Substitutions in a nanobody against a CspA family cold shock protein

The target is a CspA family cold shock protein from Sphingomonadaceae, possibly a single domain of it. All structures and outcomes here are model-based predictions, untested by experiment.

Target sequence: MSLSNPFRKRPSTALVTQDLVCRSSELSGTVCFFNGAAGFGLITPDRGGGDAFVHVSAINASGLTRLSRNERVRYVLRTDSRGQTCAHDLVLLDG

Starting nanobody, numbered sequentially along the chain: EVQLQESGGGLVQAGGSLRLSCAASGSISDYDYMGWYRQAPGKQREVVAVIFEGDIKYYVDSVKGRFTISRDNAKNTVYLQMNSLKPEDTAVYYCNVARKKGPDGSEWGKGTLVTVSS

Predicted starting complex, target first:
Amino acid sequence: MSLSNPFRKRPSTALVTQDLVCRSSELSGTVCFFNGAAGFGLITPDRGGGDAFVHVSAINASGLTRLSRNERVRYVLRTDSRGQTCAHDLVLLDG
Amino acid sequence: EVQLQESGGGLVQAGGSLRLSCAASGSISDYDYMGWYRQAPGKQREVVAVIFEGDIKYYVDSVKGRFTISRDNAKNTVYLQMNSLKPEDTAVYYCNVARKKGPDGSEWGKGTLVTVSS
């Protein structure tokens, strides 16, 4: 048992599910609101559900200075250590 | 389009509390996003707290756990309860409401000054 852990060789259902969730957590949506003076924006996800909040720090970390209403973006959701979920790793999409 | 008027600011000692109110000239139930923002001297206006999607709340890290945003649609009023105030919370506080689609539905008012002394 301890010398040959069978759990190392077999992908667990939890591990496979986690990998699929990580891949499916990549989202796309449309910028519905950006307030440069207040330093945040909102993204309406293509798949539905609630709007994603994005702070200007995450916009800057993505190599962008601002967002514009109706821009198309790809992003991921991250939940910080304080329990807030925000959009990160933004990429502008053509069109 | 509604007009907004902030009130409840003032001078308070560090560790104290204030409750800000934002009275709207009309119904706020048709707006998708409501928030409090602040501008300290020499700095850009920053988001403090936002309510969206009915009752989902966002707080900037520096106020999380100390401030609470709420709304009362029957009174067309948005509130910000500020506890454990610090000198770095000194700013003019503004509220704003907005729609998810269509033209922006609000303007920025004059705000209400909050001064926190050490």

The binder lies across a strand surface bearing the target's F33, F40, L42 and F53. In CDR1, Y33 rests against target L42 and hydrogen-bonds to target D51. In CDR2, V50, F52 and Y58 gather around target F53, and the Y59 backbone hydrogen-bonds to target Q84. In CDR3, K100 and D104 form salt bridges with target D51 and R69, respectively. The framework reaches target A38 and F40 through Y37 and V47, and target R82 through D61 and K64. Each candidate is a substitution in the binder, made on and compared with the current lead, initially this design.

Our model suggests that F52W has little effect on recognition of the target. The larger CDR2 ring keeps target F53, reaches L42 and hydrogen-bonds to the D51 backbone. Meanwhile, binder K64 loses its hydrogen bond to the target R82 backbone and its contact with Q84. Gains and losses may cancel, and F52 stays.

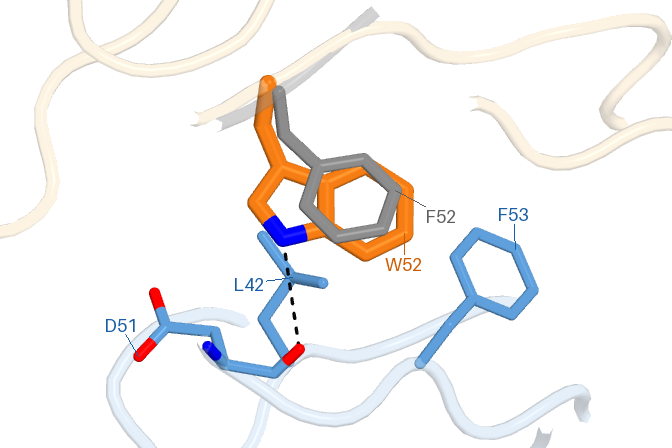
F52W near target L42, D51 and F53, with the old side chain in gray, the new one in orange and target residues in blue. These views use one predicted model apiece and draw its polar contacts as dashes; the text counts only contacts that most of the models share.

According to the structural model, D104I decreases binding. Isoleucine cannot make the salt bridge that joins this CDR3 aspartate to target R69. The variant has no reliable pose, however, so whether that loss is the cause remains uncertain.

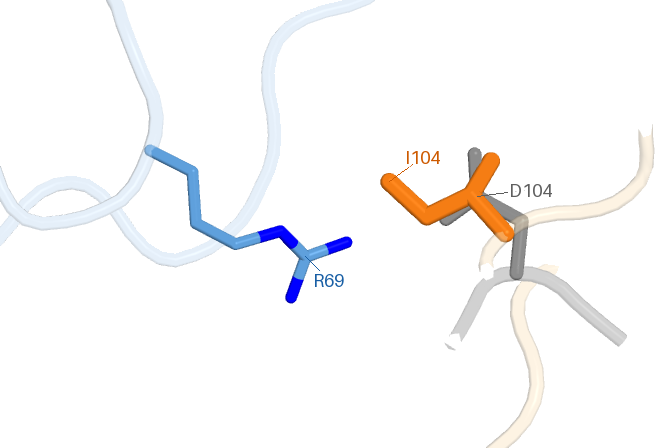
D104I laid onto the earlier design's pose, beside target R69.

Note on D104G: predicted binding goes down. Glycine also gives up the charge that pairs with target R69, and the model again cannot place the binder with confidence. Since removing the side chain does not help, isoleucine's bulk is unlikely to be the whole problem. D104 stays.

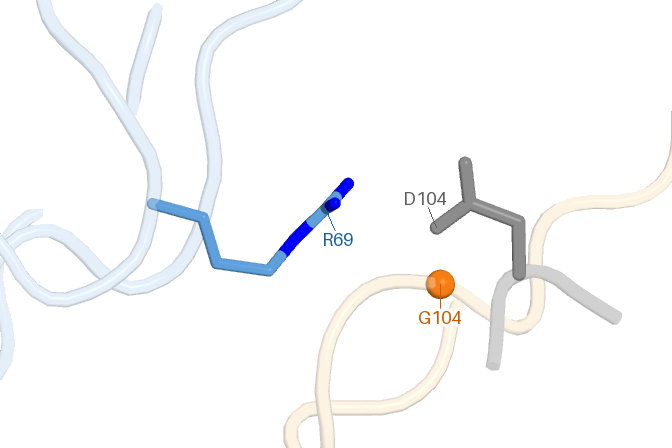
D104G beside target R69.

Our model suggests that A98L hinders recognition. The small CDR3 alanine sits against target F33, and leucine yields no dependable pose. Extra hydrophobic surface helps only where it fits, and this spot may lack room.

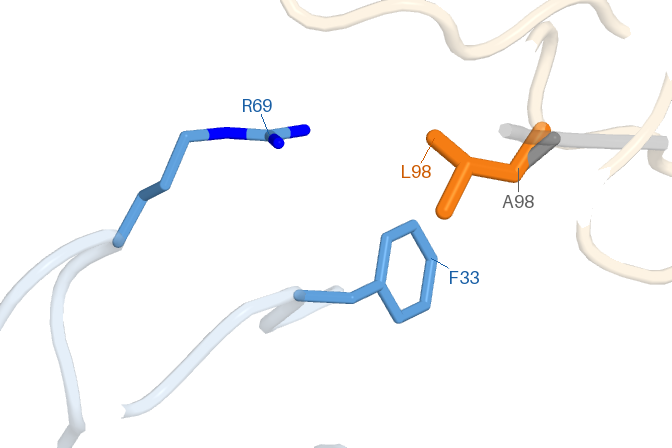
A98L laid onto the earlier design's pose, near target F33 and R69.

According to the structural model, V50Y weakens binding. The CDR2 valine nestles against target F40 and F53, whereas the tyrosine variant's placement is uncertain. A compact aliphatic group plausibly fits against those rings better than another ring does.

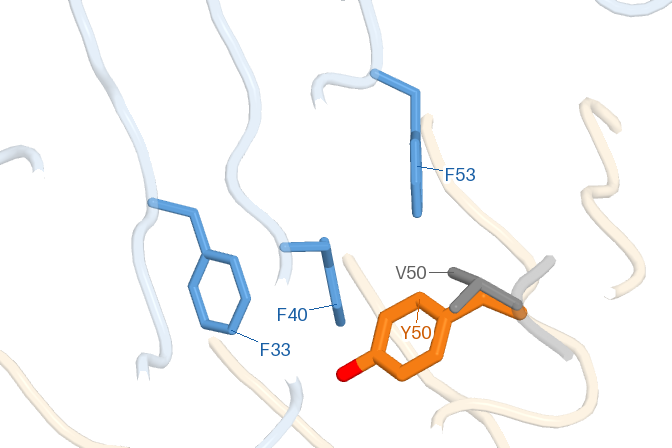
V50Y near target F33, F40 and F53.

Note on E53R: predicted binding stays about the same. The CDR2 glutamate touches target G50 and lies near the like-charged D51, so reversing its charge might seem useful. Yet arginine finds no lasting partner, and binder V50 loses contact with target F53. Any relief from repulsion brings no evident net gain, and E53 stays.

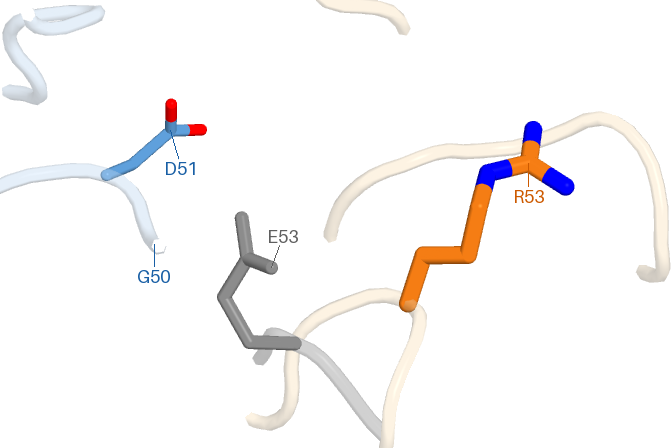
E53R beside target G50 and D51.

Our model suggests that Y58L impairs recognition. The CDR2 tyrosine spans target F53, Q84 and C86, while leucine leaves the complex without a trustworthy pose. Hydrophobicity alone seems insufficient here, and a broad, flat ring may be needed.

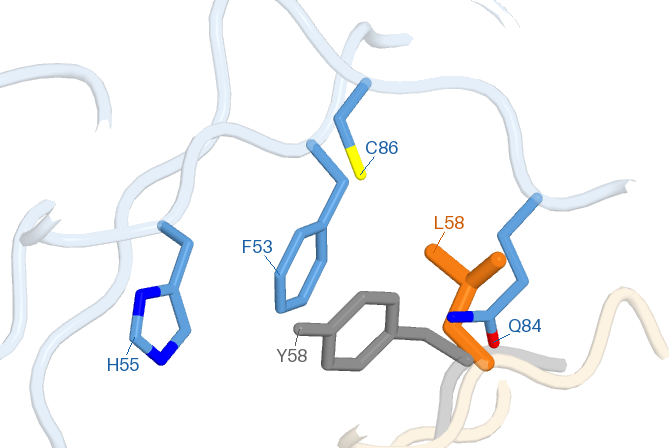
Y58L laid onto the earlier design's pose, near target F53, H55, Q84 and C86.

According to the structural model, K101E leaves binding essentially unchanged. Both side chains only graze target R69, so the new negative charge in CDR3 gains no salt bridge. Binder F52 loses contact with target F53, and binder K64 with target Q84, without an evident cost. The starting design remains the current lead.

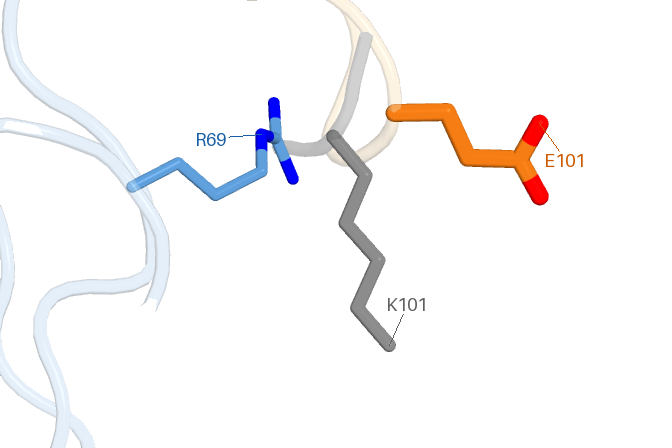
K101E beside target R69, with the old binder laid onto the new pose.

Note on Y33L: predicted binding goes up. Leucine surrenders the hydrogen bond to target D51 but keeps L42 and adds F33 and F40. Binder K100 also gains contact with target L42, while K64 loses its hydrogen bond to the target R82 backbone. A branched nonpolar side chain appears to suit this hydrophobic patch well enough to outweigh the lost bonds. This candidate becomes the current lead.

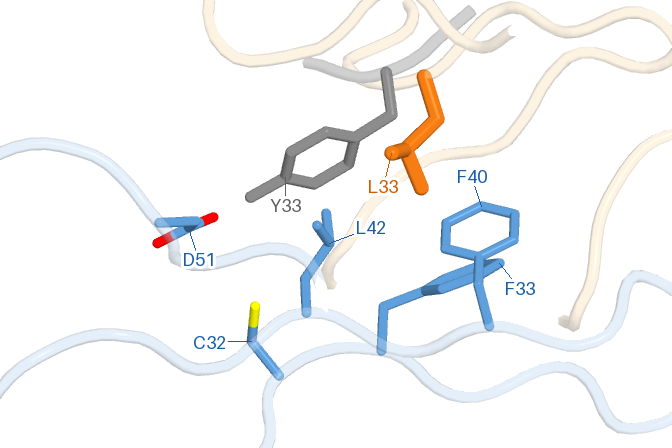
Y33L near target C32, F33, F40, L42 and D51.

Our model suggests that Y58H hinders recognition. In the current lead, the tyrosine touches target H55 as well as F53, Q84 and C86. Histidine adds a hydrogen bond to Q84 but no longer reaches H55. The new bond apparently cannot make up for a smaller, more polar ring, so Y58 stays.

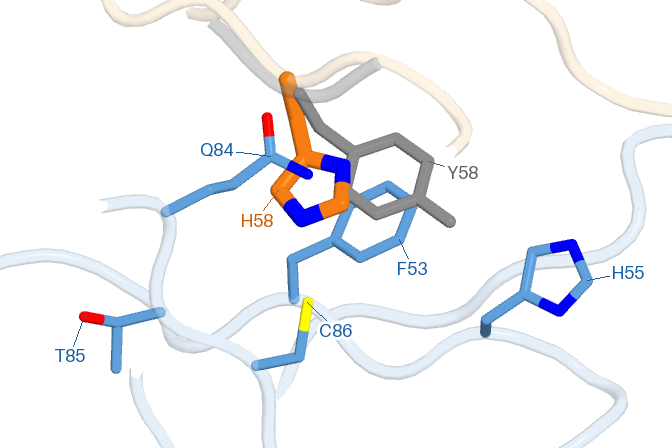
Y58H near target F53, H55, Q84, T85 and C86.

According to the structural model, V50F greatly decreases binding. The valine's fit against target F40 and F53 gives way to an unresolved pose. Phenylalanine lacks tyrosine's hydroxyl, so their shared bulk is the likelier problem at this position.

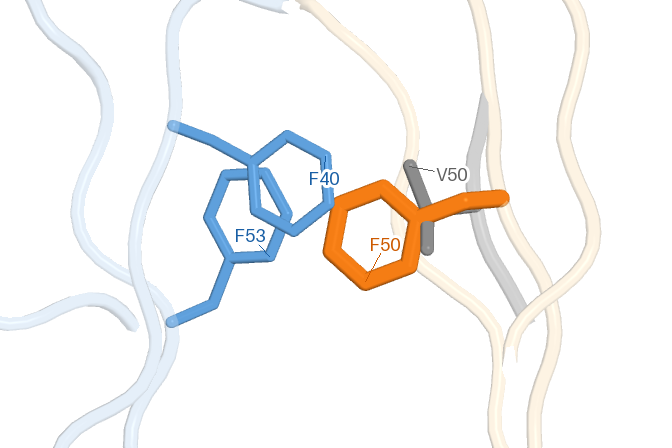
V50F laid onto the earlier design's pose, near target F40 and F53.

Note on Y58W: predicted binding rises. Tryptophan keeps target F53, H55 and Q84 but lets go of C86, and binder Y37 loses contact with target F40. No new partner explains the gain. The broader ring may cover the remaining ones better, consistent with the poorer showing of leucine and histidine. W58 joins L33 in the current lead.

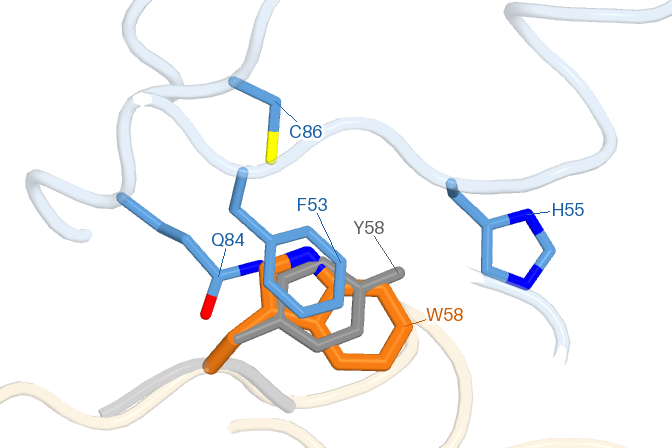
Y58W near target F53, H55, Q84 and C86.

Our model suggests that D32K severely hinders recognition. This CDR1 aspartate has no persistent contact with the target, and the lysine variant cannot be placed reliably. Contacts do not explain the drop, though the aspartate could support the loop's shape or the binder's charge balance.

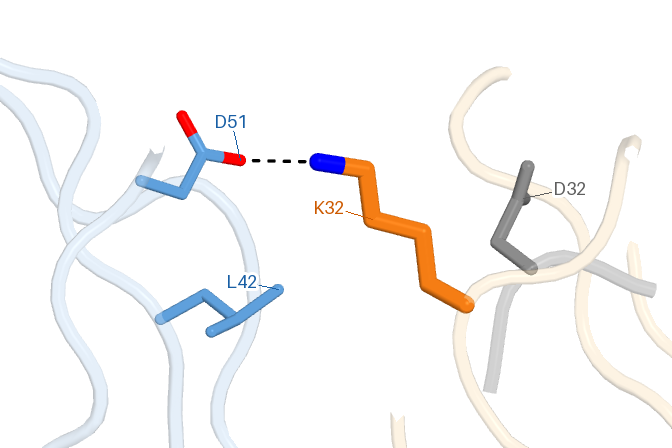
D32K near target L42 and D51.

According to the structural model, G102S increases binding. Glycine only brushes target R69, and serine only brushes target F33, but the backbone of neighbouring binder P103 gains a hydrogen bond to target N35. Serine allows fewer backbone conformations than glycine and may settle CDR3 into a more useful shape. S102 is carried into the current lead.

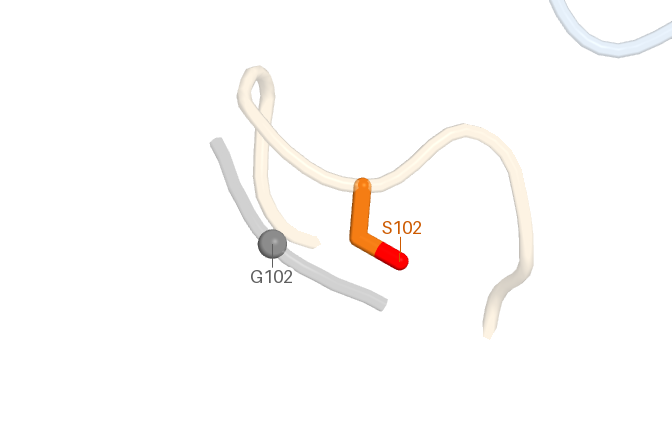
G102S, with no target residue close enough to be drawn.

Note on F52L: predicted binding falls sharply. The phenylalanine now lies against both target L42 and F53, and leucine keeps only L42. Binder L33 also loses target L42, and E53 moves away from target G50 and D51, although W58 gains target C86. Given that tryptophan is tolerated, an aromatic ring here may hold the surrounding contacts in place. F52 stays.

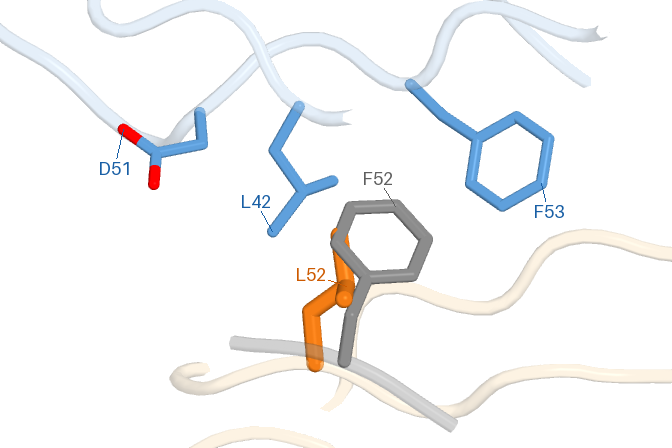
F52L near target L42, D51 and F53.

Our model suggests that A98L, retried on the current lead, again hinders recognition. The alanine now has only a glancing contact with target F33. Leucine reaches target F40 instead, and binder K100 gains target C32. These added contacts do not explain the decline, but both attempts are consistent with extra bulk disturbing the fit of CDR3.

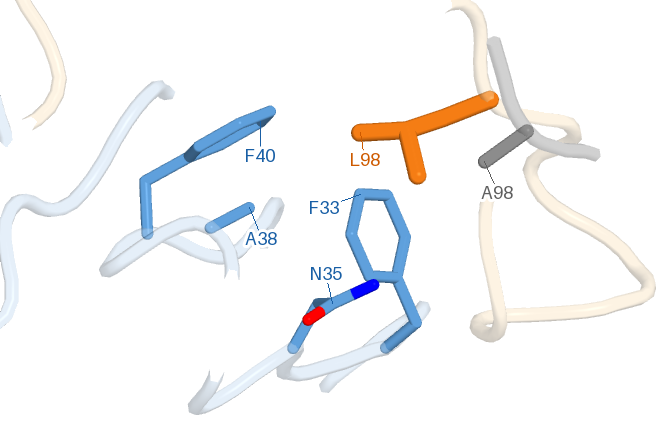
A98L near target F33, N35, A38 and F40.

According to the structural model, D104A greatly weakens binding, and no credible pose emerges. In the current lead the aspartate merely skims target N35, so the earlier salt bridge to R69 cannot account for this result. With isoleucine and glycine also faring worse, D104 may help maintain the conformation of CDR3.

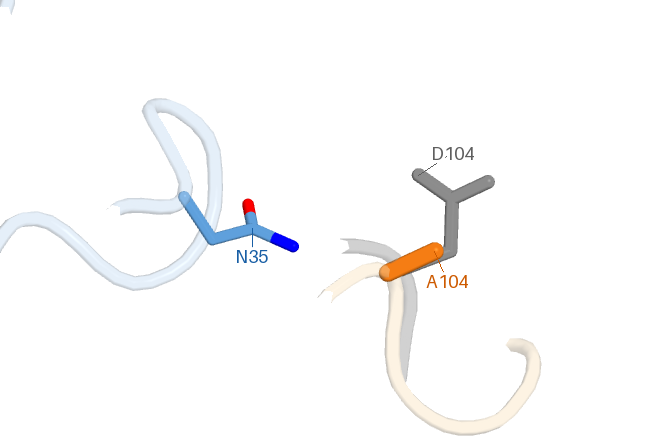
D104A laid onto the earlier design's pose, beside target N35.

The best design carries Y33L, Y58W and G102S. It is predicted to bind far better than the start, and its interface is modelled with confidence.

Final sequence: EVQLQESGGGLVQAGGSLRLSCAASGSISDYDLMGWYRQAPGKQREVVAVIFEGDIKWYVDSVKGRFTISRDNAKNTVYLQMNSLKPEDTAVYYCNVARKKSPDGSEWGKGTLVTVSS

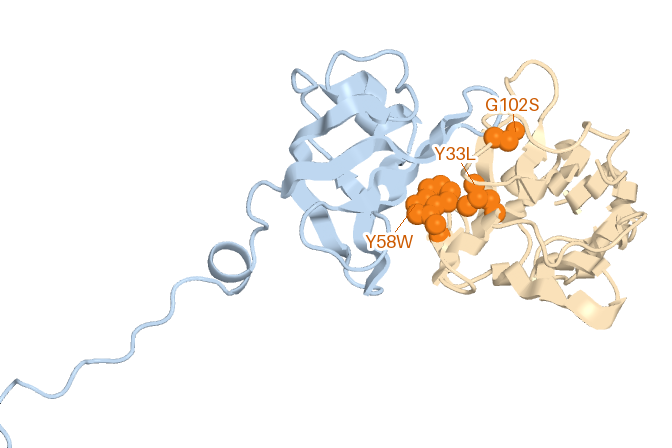
The whole final complex, with the target in pale blue, the binder in pale orange and the side chains that differ from the start as orange spheres.

For this target, the predictions favor close coverage of the hydrophobic strand surface, with side chains sized to each spot. Binder position 33 suits leucine, against target F33, F40 and L42. Position 50 suits a compact valine, against target F40 and F53. Position 52 needs an aromatic ring over target L42 and F53, and position 58 does best with tryptophan across target F53, H55 and Q84.

Around that core, the favored design has salt bridges from binder K100 to target D51 and from binder K64 to target D80. The binder's Y59 and P103 backbones hydrogen-bond to target Q84 and N35, respectively, the latter bond appearing with serine at 102. These polar contacts are not individually probed.

The predictions argue against aromatic bulk at binder position 50, leucine at 52 or 98, and leucine or histidine at 58. Reversing the charge at 53 or 101 offers no evident benefit. They also favor keeping the binder's D32 and D104, which appear to matter despite having little direct contact with the target in the final design.